Edits to an antibody Fv against a halobacterial output domain-containing protein

The target, a halobacterial output domain-containing protein from Halobacteriales: MDRQPTYDPTTDTYLTTFSPTDTAASIAVVAALTDVRHCSTTDLEPLYDGLDTDALDALVDGAGPSLEVRFSVDGFGVLVTSTGRIEVTPPE

The starting Fv, with its heavy chain (HC) and light chain (LC) each numbered sequentially: VH: EVQLQQSGADLVKPGASVKLSCTASGFNITLLVSHWVKQRPEQGLEWIGRIIALIGSTKYDPKFQGKATITTDTSSNTAYLQLSSLTSEDTAVYYCASQRVTKRSRILYWGQGTSVTVSS VL: DIQMTQSPASLSASVGETVTITCRASGNINNNLAWYQQKQGKSPQLLVYSASNLADGVPSRFSGSGSGTQYSLKINSLQPEDFGSYYCQHLYGYPATFGGGTKLEIK

Co-folded model of the target and the binder:
């Protein structure tokens, strides 16, 4: 929650990590998007309406070590892995 | 250290509503998962629901859908439980309990409980 | 929704004895299980999280074990202060239901 994303200019991605045993994937994704966008979490309300956060969390929690989940939010690309890795790709 | 202080006991009439409060200190409530738990006299613990202010998410046990409403007020660092259309079955002690959003395996912090008595 | 079946409902034991309380989940909860102690007139207190991890300040005579759908709380060398009720709770999704509780009485 207090970690800053690491930017990779070769891929135009922001990288962050979380511990899946300590933090739900949905929480980690919201934190990552908030950090990259420099916005409040309430600005992400459409994400909460359109994303089943329980289903995302259950999928990540039940997976083996090689699961990757990819989706888009407001034109941002999001990758989250079962090992606790998040990549955010800005639109453009 | 997170501490949870709950509102005082209520004696209420059937058909009324009551709103219980749980004020956190030592931590920002937006970074807590705030739970509510019911315990009727001589009975076990029943999970009512929880709110995560950080993501604007609430969940309820289906048994409490339409009975309970959980909200937060982040400016006062307070979680609320509203119970509607009260009956004698709502007579219980209600606990607030919380976990940090980054420590989701443990509900470590408990309020002292609020006694609600529904009587004519 | 996952239901928790806790046994026994009540238990009498003497100081110095070892007791075991069990919880069965109706589906796999993947070690997302907590144990609580509640003394008469008090709030519940966390004893064990993630099936086997002791909360800070909990005496080492308490231990949790299990996996999948079967979980246990063991109390070695019972002390007078261990009287009260014990509850399990799963934290594997929602609703995060409790077991029915075990009332531990000293003979």
């Amino acid at each position: 929650m207090d970690r800053q994303p690491t930017y990779d200019p070769t891929t135009d991605t922001y990288l962050t990590t979380f511990s899946p045993t300590d933090t739900a994937a949905s929480i980690a994704v919201v934190a990552a998007l908030t950090d990259v966008r420099h916005c409040s979490t309430t600005d992400l309300e459409p994400l909460y309406d359109g994303l089943d956060t329980d289903a995302l969390d259950a999928l990540v929690d039940g997976a083996g070590p090689s699961l990757e989940v990819r989706f888009s939010v407001d034109g941002f690309g999001v990758l989250v892995t079962s090992t606790g890795r998040i990549e955010v790709t800005p639109p453009e | 250290e997170v501490q949870l202080q709950q509102s005082g006991a209520d004696l209420v009439k059937p058909g009324a509503s009551v709103k219980l409060s749980c004020t956190a200190s030592g931590f920002n409530i937006t970074l807590l998962v705030s739970h509510w738990v019911k315990q009727r006299p001589e009975q076990g613990l029943e999970w009512i629901g929880r709110i995560i202010a950080l993501i604007g998410s609430t969940k309820y046990d289906p048994k409490f859908q339409g009975k309970a409403t959980i909200t937060t007020d982040t400016s006062s660092n307070t979680a609320y439980l509203q119970l509607s259309s009260l009956t004698s079955e709502d007579t219980a002690v209600y606990y607030c309990a919380s976990q940090r959003v980054t420590k989701r395996s443990r509900i470590l912090y408990w309020g002292q409980g609020t006694s609600v008595t529904v009587s004519s | 929704d996952i239901q928790m079946t806790q046994s026994p409902a009540s238990l009498s034991a003497s100081v110095g004895e070892t007791v075991t309380i069990t919880c069965r989940a109706s589906g796999n909860i993947n070690n997302n299980l907590a144990w609580y102690q509640q003394k008469q007139g008090k709030s519940p207190q966390l004893l064990v999280y993630s099936a086997s991890n002791l909360a800070d300040g909990v005496p080492s005579r308490f231990s949790g074990s299990g996996s999948g759908t079967q979980y246990s709380l063991k109390i070695n060398s019972l002390q007078p202060e261990d009287f009260g009720s014990y509850y399990c709770q799963h934290l594997y999704g929602y609703p995060a239901t409790f077991g029915g509780g075990t009332k531990l009485e000293i003979k």

All structures here were predicted, and every change in binding was computed from them rather than measured.

The first variant combined HC G56R with LC N32R, and computed binding went up. HC Gly56, in CDR-H2, had only grazed the target's Tyr48, whereas the arginine packed against that ring and formed a salt bridge with Glu45. In CDR-L1, LC Asn32 had made no steady contact, and its replacement paired with the target's Asp61. Both edits put a long, positive side chain beside an acidic one, a likely source of the gain, though their shares could not be separated. This variant became the parent.

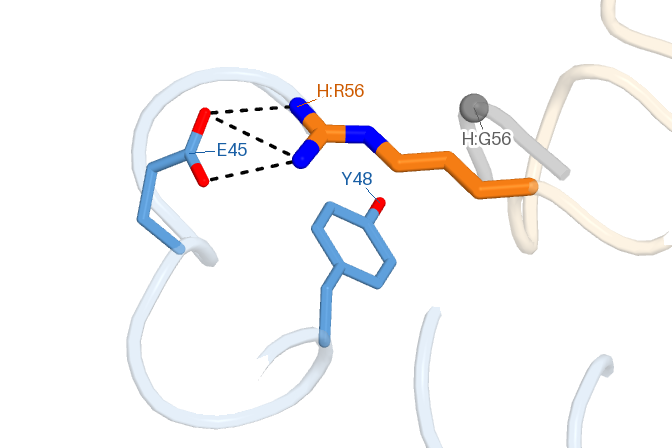
HC G56R beside the target's Glu45 and Tyr48, with the old side chain in gray, the new one in orange and target residues in blue. In every panel, a dashed line is a polar contact in that particular model; the text follows the consensus of the predictions, so the two can differ.

With HC R56K/R104K/S105G, computed binding went down sharply, and no reliable binding pose was predicted. In the parent, HC Arg104 of CDR-H3 lay along target residues Asp22 to Ala24, hydrogen-bonded to the backbones of Pro20 and Asp22, and paired with Asp61. HC Ser105 bonded to the backbone of the target's Thr21. Lysine keeps arginine's charge but lacks its flat guanidinium group, which can donate hydrogen bonds in several directions, so charge alone may have been insufficient at HC 56, 104 or both.

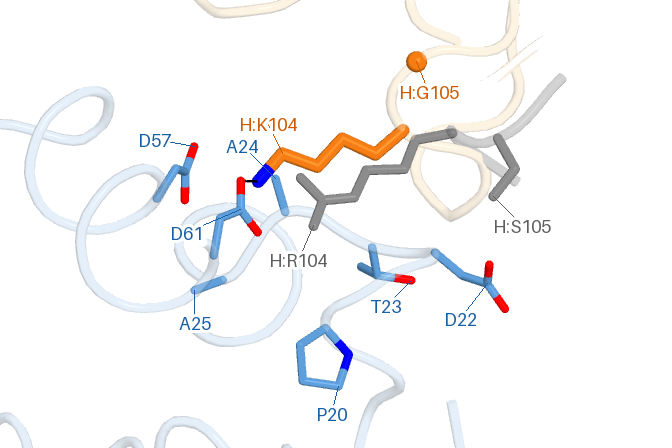
HC R104K/S105G with the target's Pro20, Asp22, Thr23, Ala24 and Asp61.

HC S105K with LC R32N also sent computed binding far down, leaving the placement of the Fv uncertain. The LC reversion removed an arginine that had paired with the target's Asp61, while the HC edit put a long lysine where a small serine had bonded to Thr21. Either the missing salt bridge or crowding against the target's loop could have been responsible.

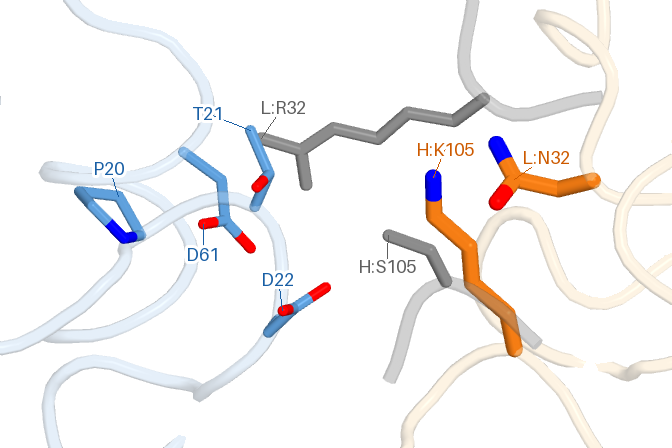
HC S105K and LC R32N near the target's Pro20, Thr21, Asp22 and Asp61.

For HC I55F/R56A, computed binding went down steeply, again without a dependable pose. HC Ile55 had nestled against the target's Ser26, Ile27, Val30 and Thr53, a site that might not accommodate a rigid aromatic ring. Alanine at HC 56 had neither the charge to pair with the target's Glu45 nor the length to cover Tyr48.

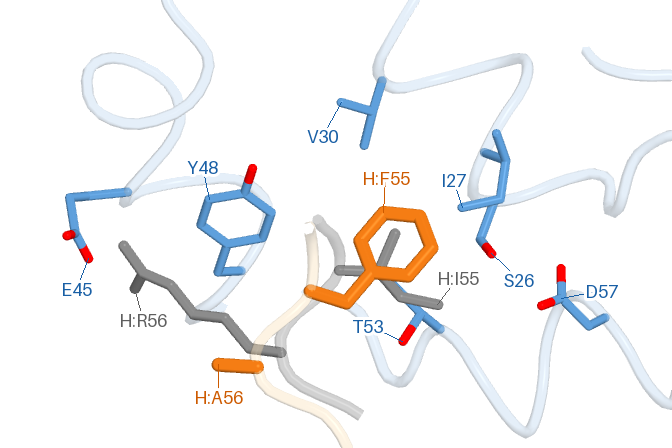
HC I55F/R56A laid onto the parent's pose, with the target's Ser26, Ile27, Val30, Glu45, Tyr48 and Thr53.

Computed binding went down a long way with HC I55S/R56I/S105L, and the complex could not be modelled with confidence. Serine offered little nonpolar surface for the target's Ile27 and Val30, isoleucine could not form the salt bridge to Glu45, and leucine had no hydroxyl for the backbone of Thr21. Any of these mismatches could have contributed.

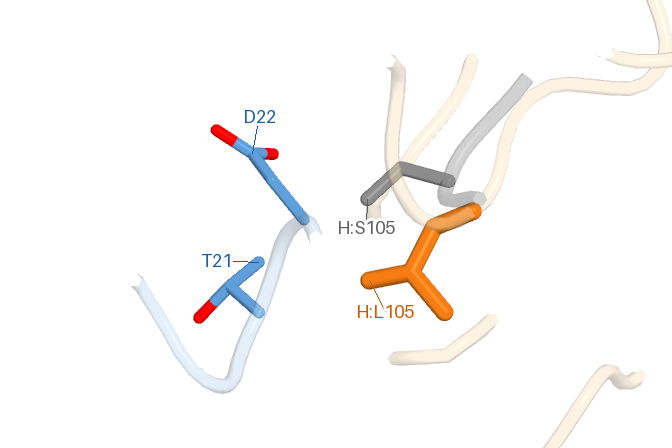
HC S105L laid onto the parent's pose, next to the target's Thr21 and Asp22.

The next variant carried HC R50L/R104M/S105K, and computed binding went far down, with no trustworthy pose. HC Arg50 in CDR-H2 had formed a salt bridge with the target's Asp54, as HC Arg104 had with Asp61. Leucine and methionine can pack but cannot balance a carboxylate, and the new lysine at HC 105 apparently did not make up for them.

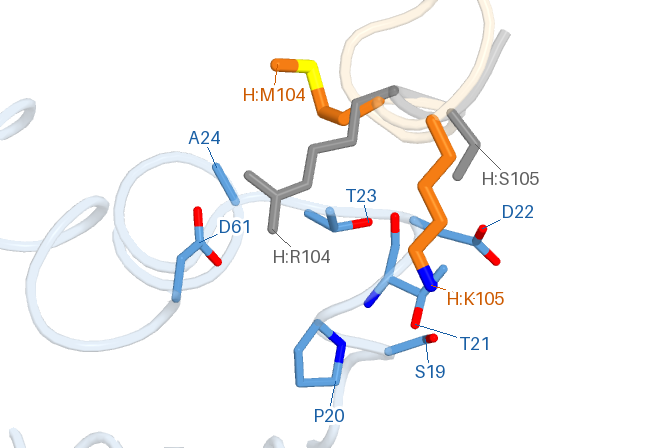
HC R104M/S105K laid onto the parent's pose, with target residues Ser19 to Ala24 and Asp61.

With HC L54F/Q99N/T102D, computed binding went up. HC Leu54 had packed against the target's Ile27, Val30 and Thr41, with its backbone hydrogen-bonded to Tyr48. Phenylalanine kept all of this and also reached Ala31, suggesting that the larger ring covered this mostly nonpolar helical patch more fully. HC 99 had no steady contact before or after. HC Thr102 had rested on the target's Met1, while the aspartate only brushed Asp22 and Thr23, and the bond from HC Ser105 to Thr21 disappeared. The ring was the most visible explanation, but it was not tested alone. All three edits were carried into the new parent.

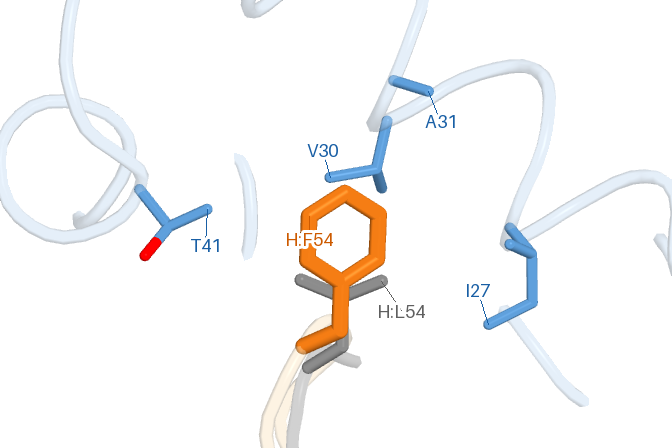
HC L54F against the target's Ile27, Val30, Ala31 and Thr41.

HC N28S/I52S/R100P left computed binding about level, so the parent stayed. HC 28 and 100 made no steady contact with either side chain, and serine at HC 52 skimmed the target's Ile27 much as isoleucine had. The bond from HC Ser105 to the target's Thr21 returned without an evident benefit.

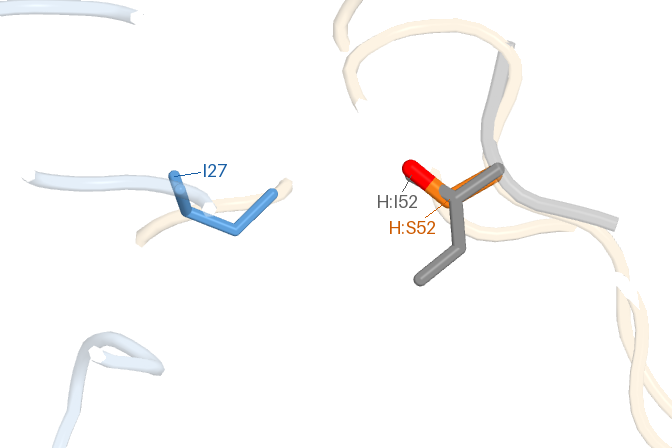
HC I52S beside the target's Ile27.

After HC T30I/I107L, computed binding went down. The new isoleucine at HC 30, in CDR-H1, just reached the target's Thr41, where threonine had made no steady contact, and HC 107 had no lasting contact in either form. The contacts did not explain the decline.

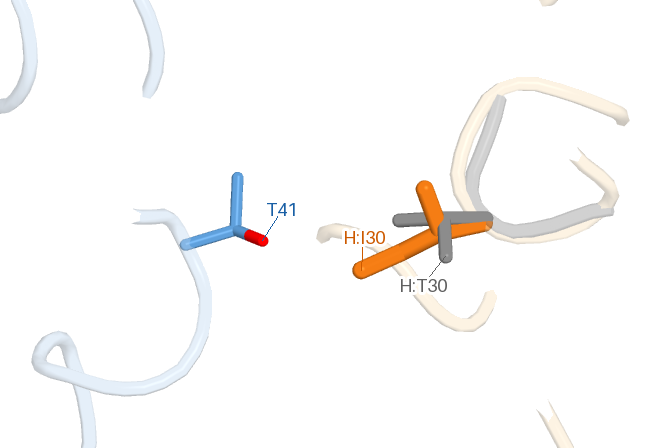
HC T30I near the target's Thr41.

HC S57H/R104W brought computed binding down sharply, and no convincing pose emerged. HC Ser57 had sat lightly against the target's Thr53 and Asp54, where histidine would need more room. Tryptophan at HC 104 offered a broad surface but no charge for the target's Asp61, and probably could not reproduce arginine's fit along the loop from Pro20 to Ala24.

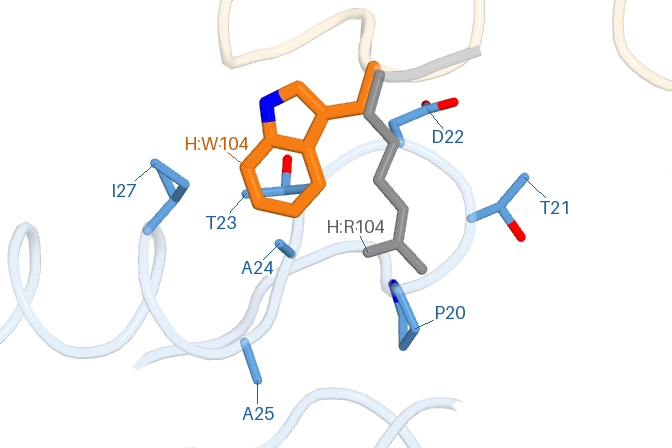
HC R104W laid onto the parent's pose, with target residues Pro20 to Ala25 and Ile27.

Computed binding went down heavily for HC R56P/K103G. Proline at HC 56 lost both Glu45 and Tyr48 on the target, and neighbouring HC Ile55 came away from Ser26. Glycine at HC 103 kept the hydrogen bond to the target's Asp22, since that bond joined the two backbones and needed no side chain. The contacts therefore pointed toward the proline, although glycine might also have loosened CDR-H3.

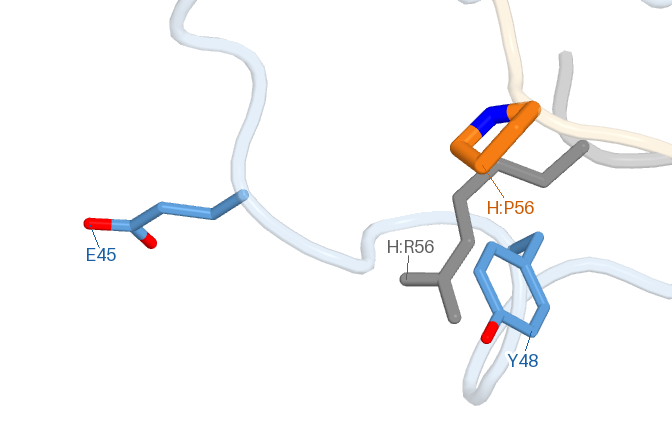
HC R56P with the target's Glu45 and Tyr48.

Pairing HC S57P with LC R32K made computed binding go far down. In this parent, LC Arg32 only grazed the target's Pro20, Thr21 and Asp61, and lysine retained just the light touch on Asp61. The bigger changes were in CDR-H2. Proline lost serine's slight contacts, HC Phe54 left the target's Ala31 and Thr41, and HC Arg56 traded Glu45 for Asp49 and Pro46. HC Ile52 now packed on the target's Ile27. Proline's constrained backbone may have reshaped the loop, with the new contacts failing to compensate for the old.

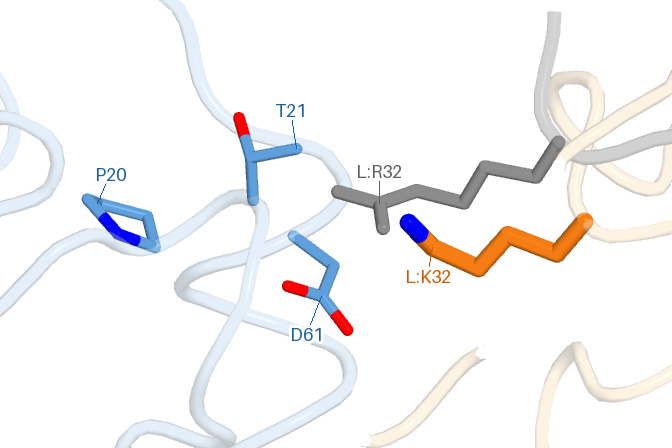
LC R32K near the target's Pro20, Thr21 and Asp61.

With HC F54H/I55V/S57N, computed binding went down steeply and the pose became unreliable. Histidine is more polar than phenylalanine and valine is shorter than isoleucine, so both edits plausibly weakened the nonpolar cover over the target's Ile27 and Val30. The asparagine also added bulk at HC 57, close to the target's Thr53 and Asp54.

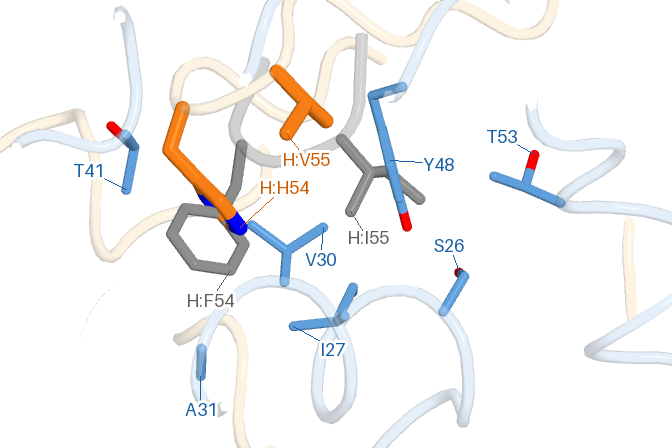
HC F54H/I55V among the target's Ser26, Ile27, Val30, Ala31, Thr41, Tyr48 and Thr53.

Computed binding hardly moved with HC K59R/D102E plus LC Y92G, and the parent was retained. Arginine at HC 59 packed and paired with the target's Asp54 just as lysine had, so either positive residue seemed to serve. Glutamate at HC 102 kept the negative charge and stayed at the fringe, lightly touching the target's Met1, Asp22 and Thr23. LC Tyr92 in CDR-L3 had only skimmed the target's Asp61 and Gly62, leaving little to lose with its ring.

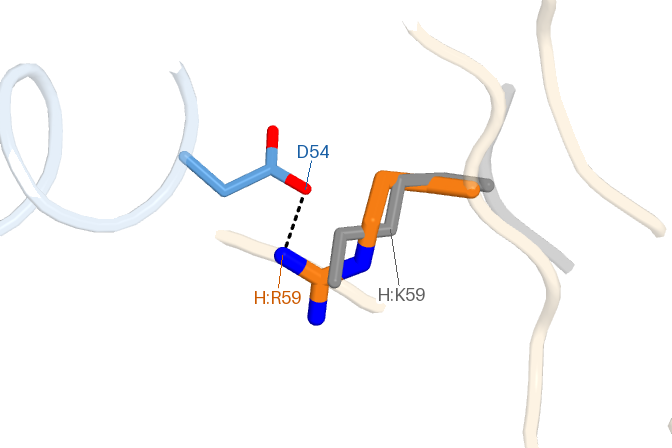
HC K59R beside the target's Asp54.

HC V33T/S34T/S105G likewise left computed binding essentially unchanged and was not carried forward. Neither CDR-H1 position had a steady contact before or after. Glycine at HC 105 gave up a faint touch on the target's Thr21, while HC Phe54 picked up Met1. That S105G was tolerated here suggested that the lysines were the costlier edits in HC R56K/R104K/S105G, though the parent differed.

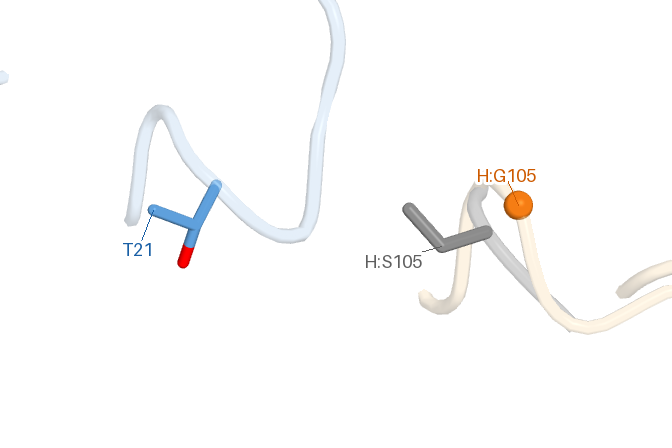
HC S105G next to the target's Thr21.

For HC R56G/D102N, computed binding went down by a large margin. Restoring glycine at HC 56 removed the salt bridge to the target's Glu45 and reduced the packing on Tyr48 to a graze. HC Ile55 also stopped packing on the target's Ser26, and HC Lys59 on Asp54. Asparagine at HC 102 remained peripheral, near the target's Met1, Asp22 and Thr23, so the missing arginine was the likelier cause.

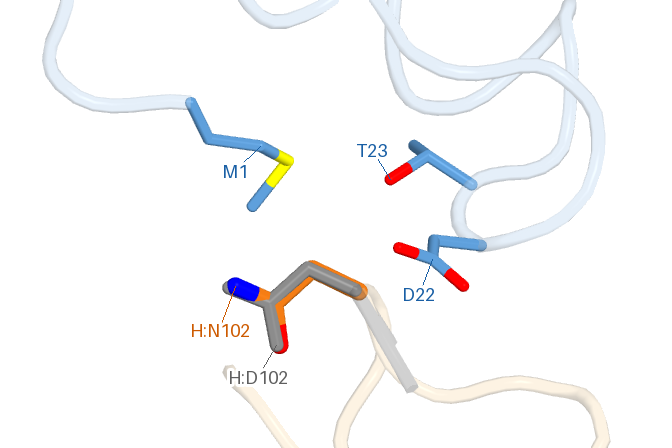
HC D102N with the target's Met1, Asp22 and Thr23.

HC I52P/F54L/R56Y took computed binding far down. Tyrosine at HC 56 still packed on the target's Tyr48 but formed no salt bridge with Glu45. Leucine at HC 54 held only the target's Val30, less than it had in earlier parents, which hinted that the loop had shifted. HC Ile55 also lost the target's Ser26. Packing of HC Pro52 on the target's Ile27 and a new hydrogen bond from HC Ser57 to Thr53 evidently did not offset these losses.

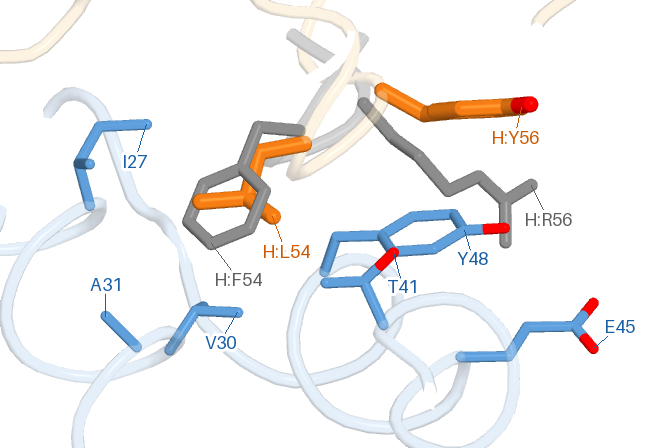
HC F54L/R56Y with the target's Ile27, Val30, Ala31, Thr41, Glu45 and Tyr48.

With HC D102G and LC Y92M, computed binding went down sharply, and no credible pose was found. HC Asp102 had only brushed the target's Asp22 and Thr23, and LC Tyr92 its Asp61 and Gly62, so lost contacts could hardly account for this. Glycine may have made CDR-H3 too flexible just ahead of HC Lys103 and Arg104, but the methionine could not be ruled out.

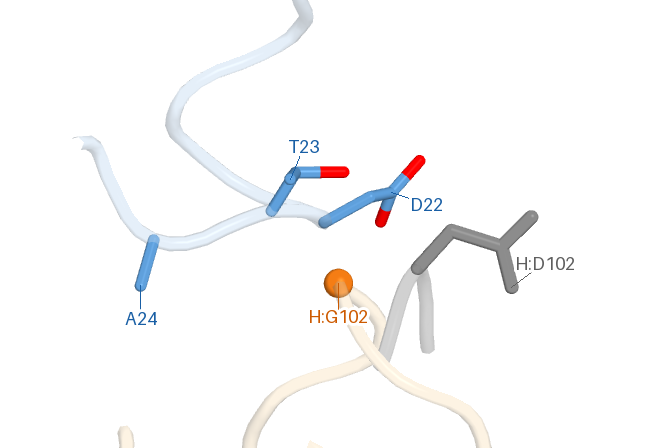
HC D102G laid onto the parent's pose, beside the target's Asp22, Thr23 and Ala24.

The best design overall carried HC L54F/G56R/Q99N/T102D and LC N32R. Its computed binding was far above that of the starting Fv, and its interface was predicted with moderate confidence.

Its sequence: VH: EVQLQQSGADLVKPGASVKLSCTASGFNITLLVSHWVKQRPEQGLEWIGRIIAFIRSTKYDPKFQGKATITTDTSSNTAYLQLSSLTSEDTAVYYCASNRVDKRSRILYWGQGTSVTVSS VL: DIQMTQSPASLSASVGETVTITCRASGNINNRLAWYQQKQGKSPQLLVYSASNLADGVPSRFSGSGSGTQYSLKINSLQPEDFGSYYCQHLYGYPATFGGGTKLEIK

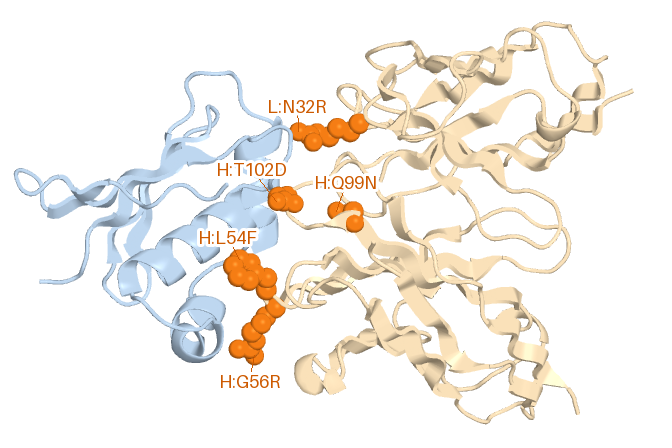
The whole final complex, with the target in pale blue, the Fv in pale orange and the side chains that differ from the start as orange spheres.

Against this target, the predictions favored a nonpolar centre bordered by positive charges. The target's helical patch around Ile27 and Val30 was best covered by phenylalanine at HC 54 and isoleucine at HC 55, with HC Val101 also resting on Ile27. Around it, the target's Glu45 and Tyr48 suited arginine at HC 56, and its Asp54 suited HC Arg50 together with lysine or arginine at HC 59. The target's loop from Pro20 to Ala24 was held by the backbone of HC 103 and by HC Arg104, which also paired with Asp61. Arginine was favored at LC 32 too, although its contacts in the final design were slight.

The predictions argued against replacing HC Arg56 or Arg104, even with lysine, against changing HC Ile55, and against a bulkier residue or proline at HC 57. Variants with a large side chain at HC 105 or glycine at HC 102 also fared poorly. Because every variant combined edits, these preferences remained inferences, best supported where the same position was changed repeatedly with the same computed result.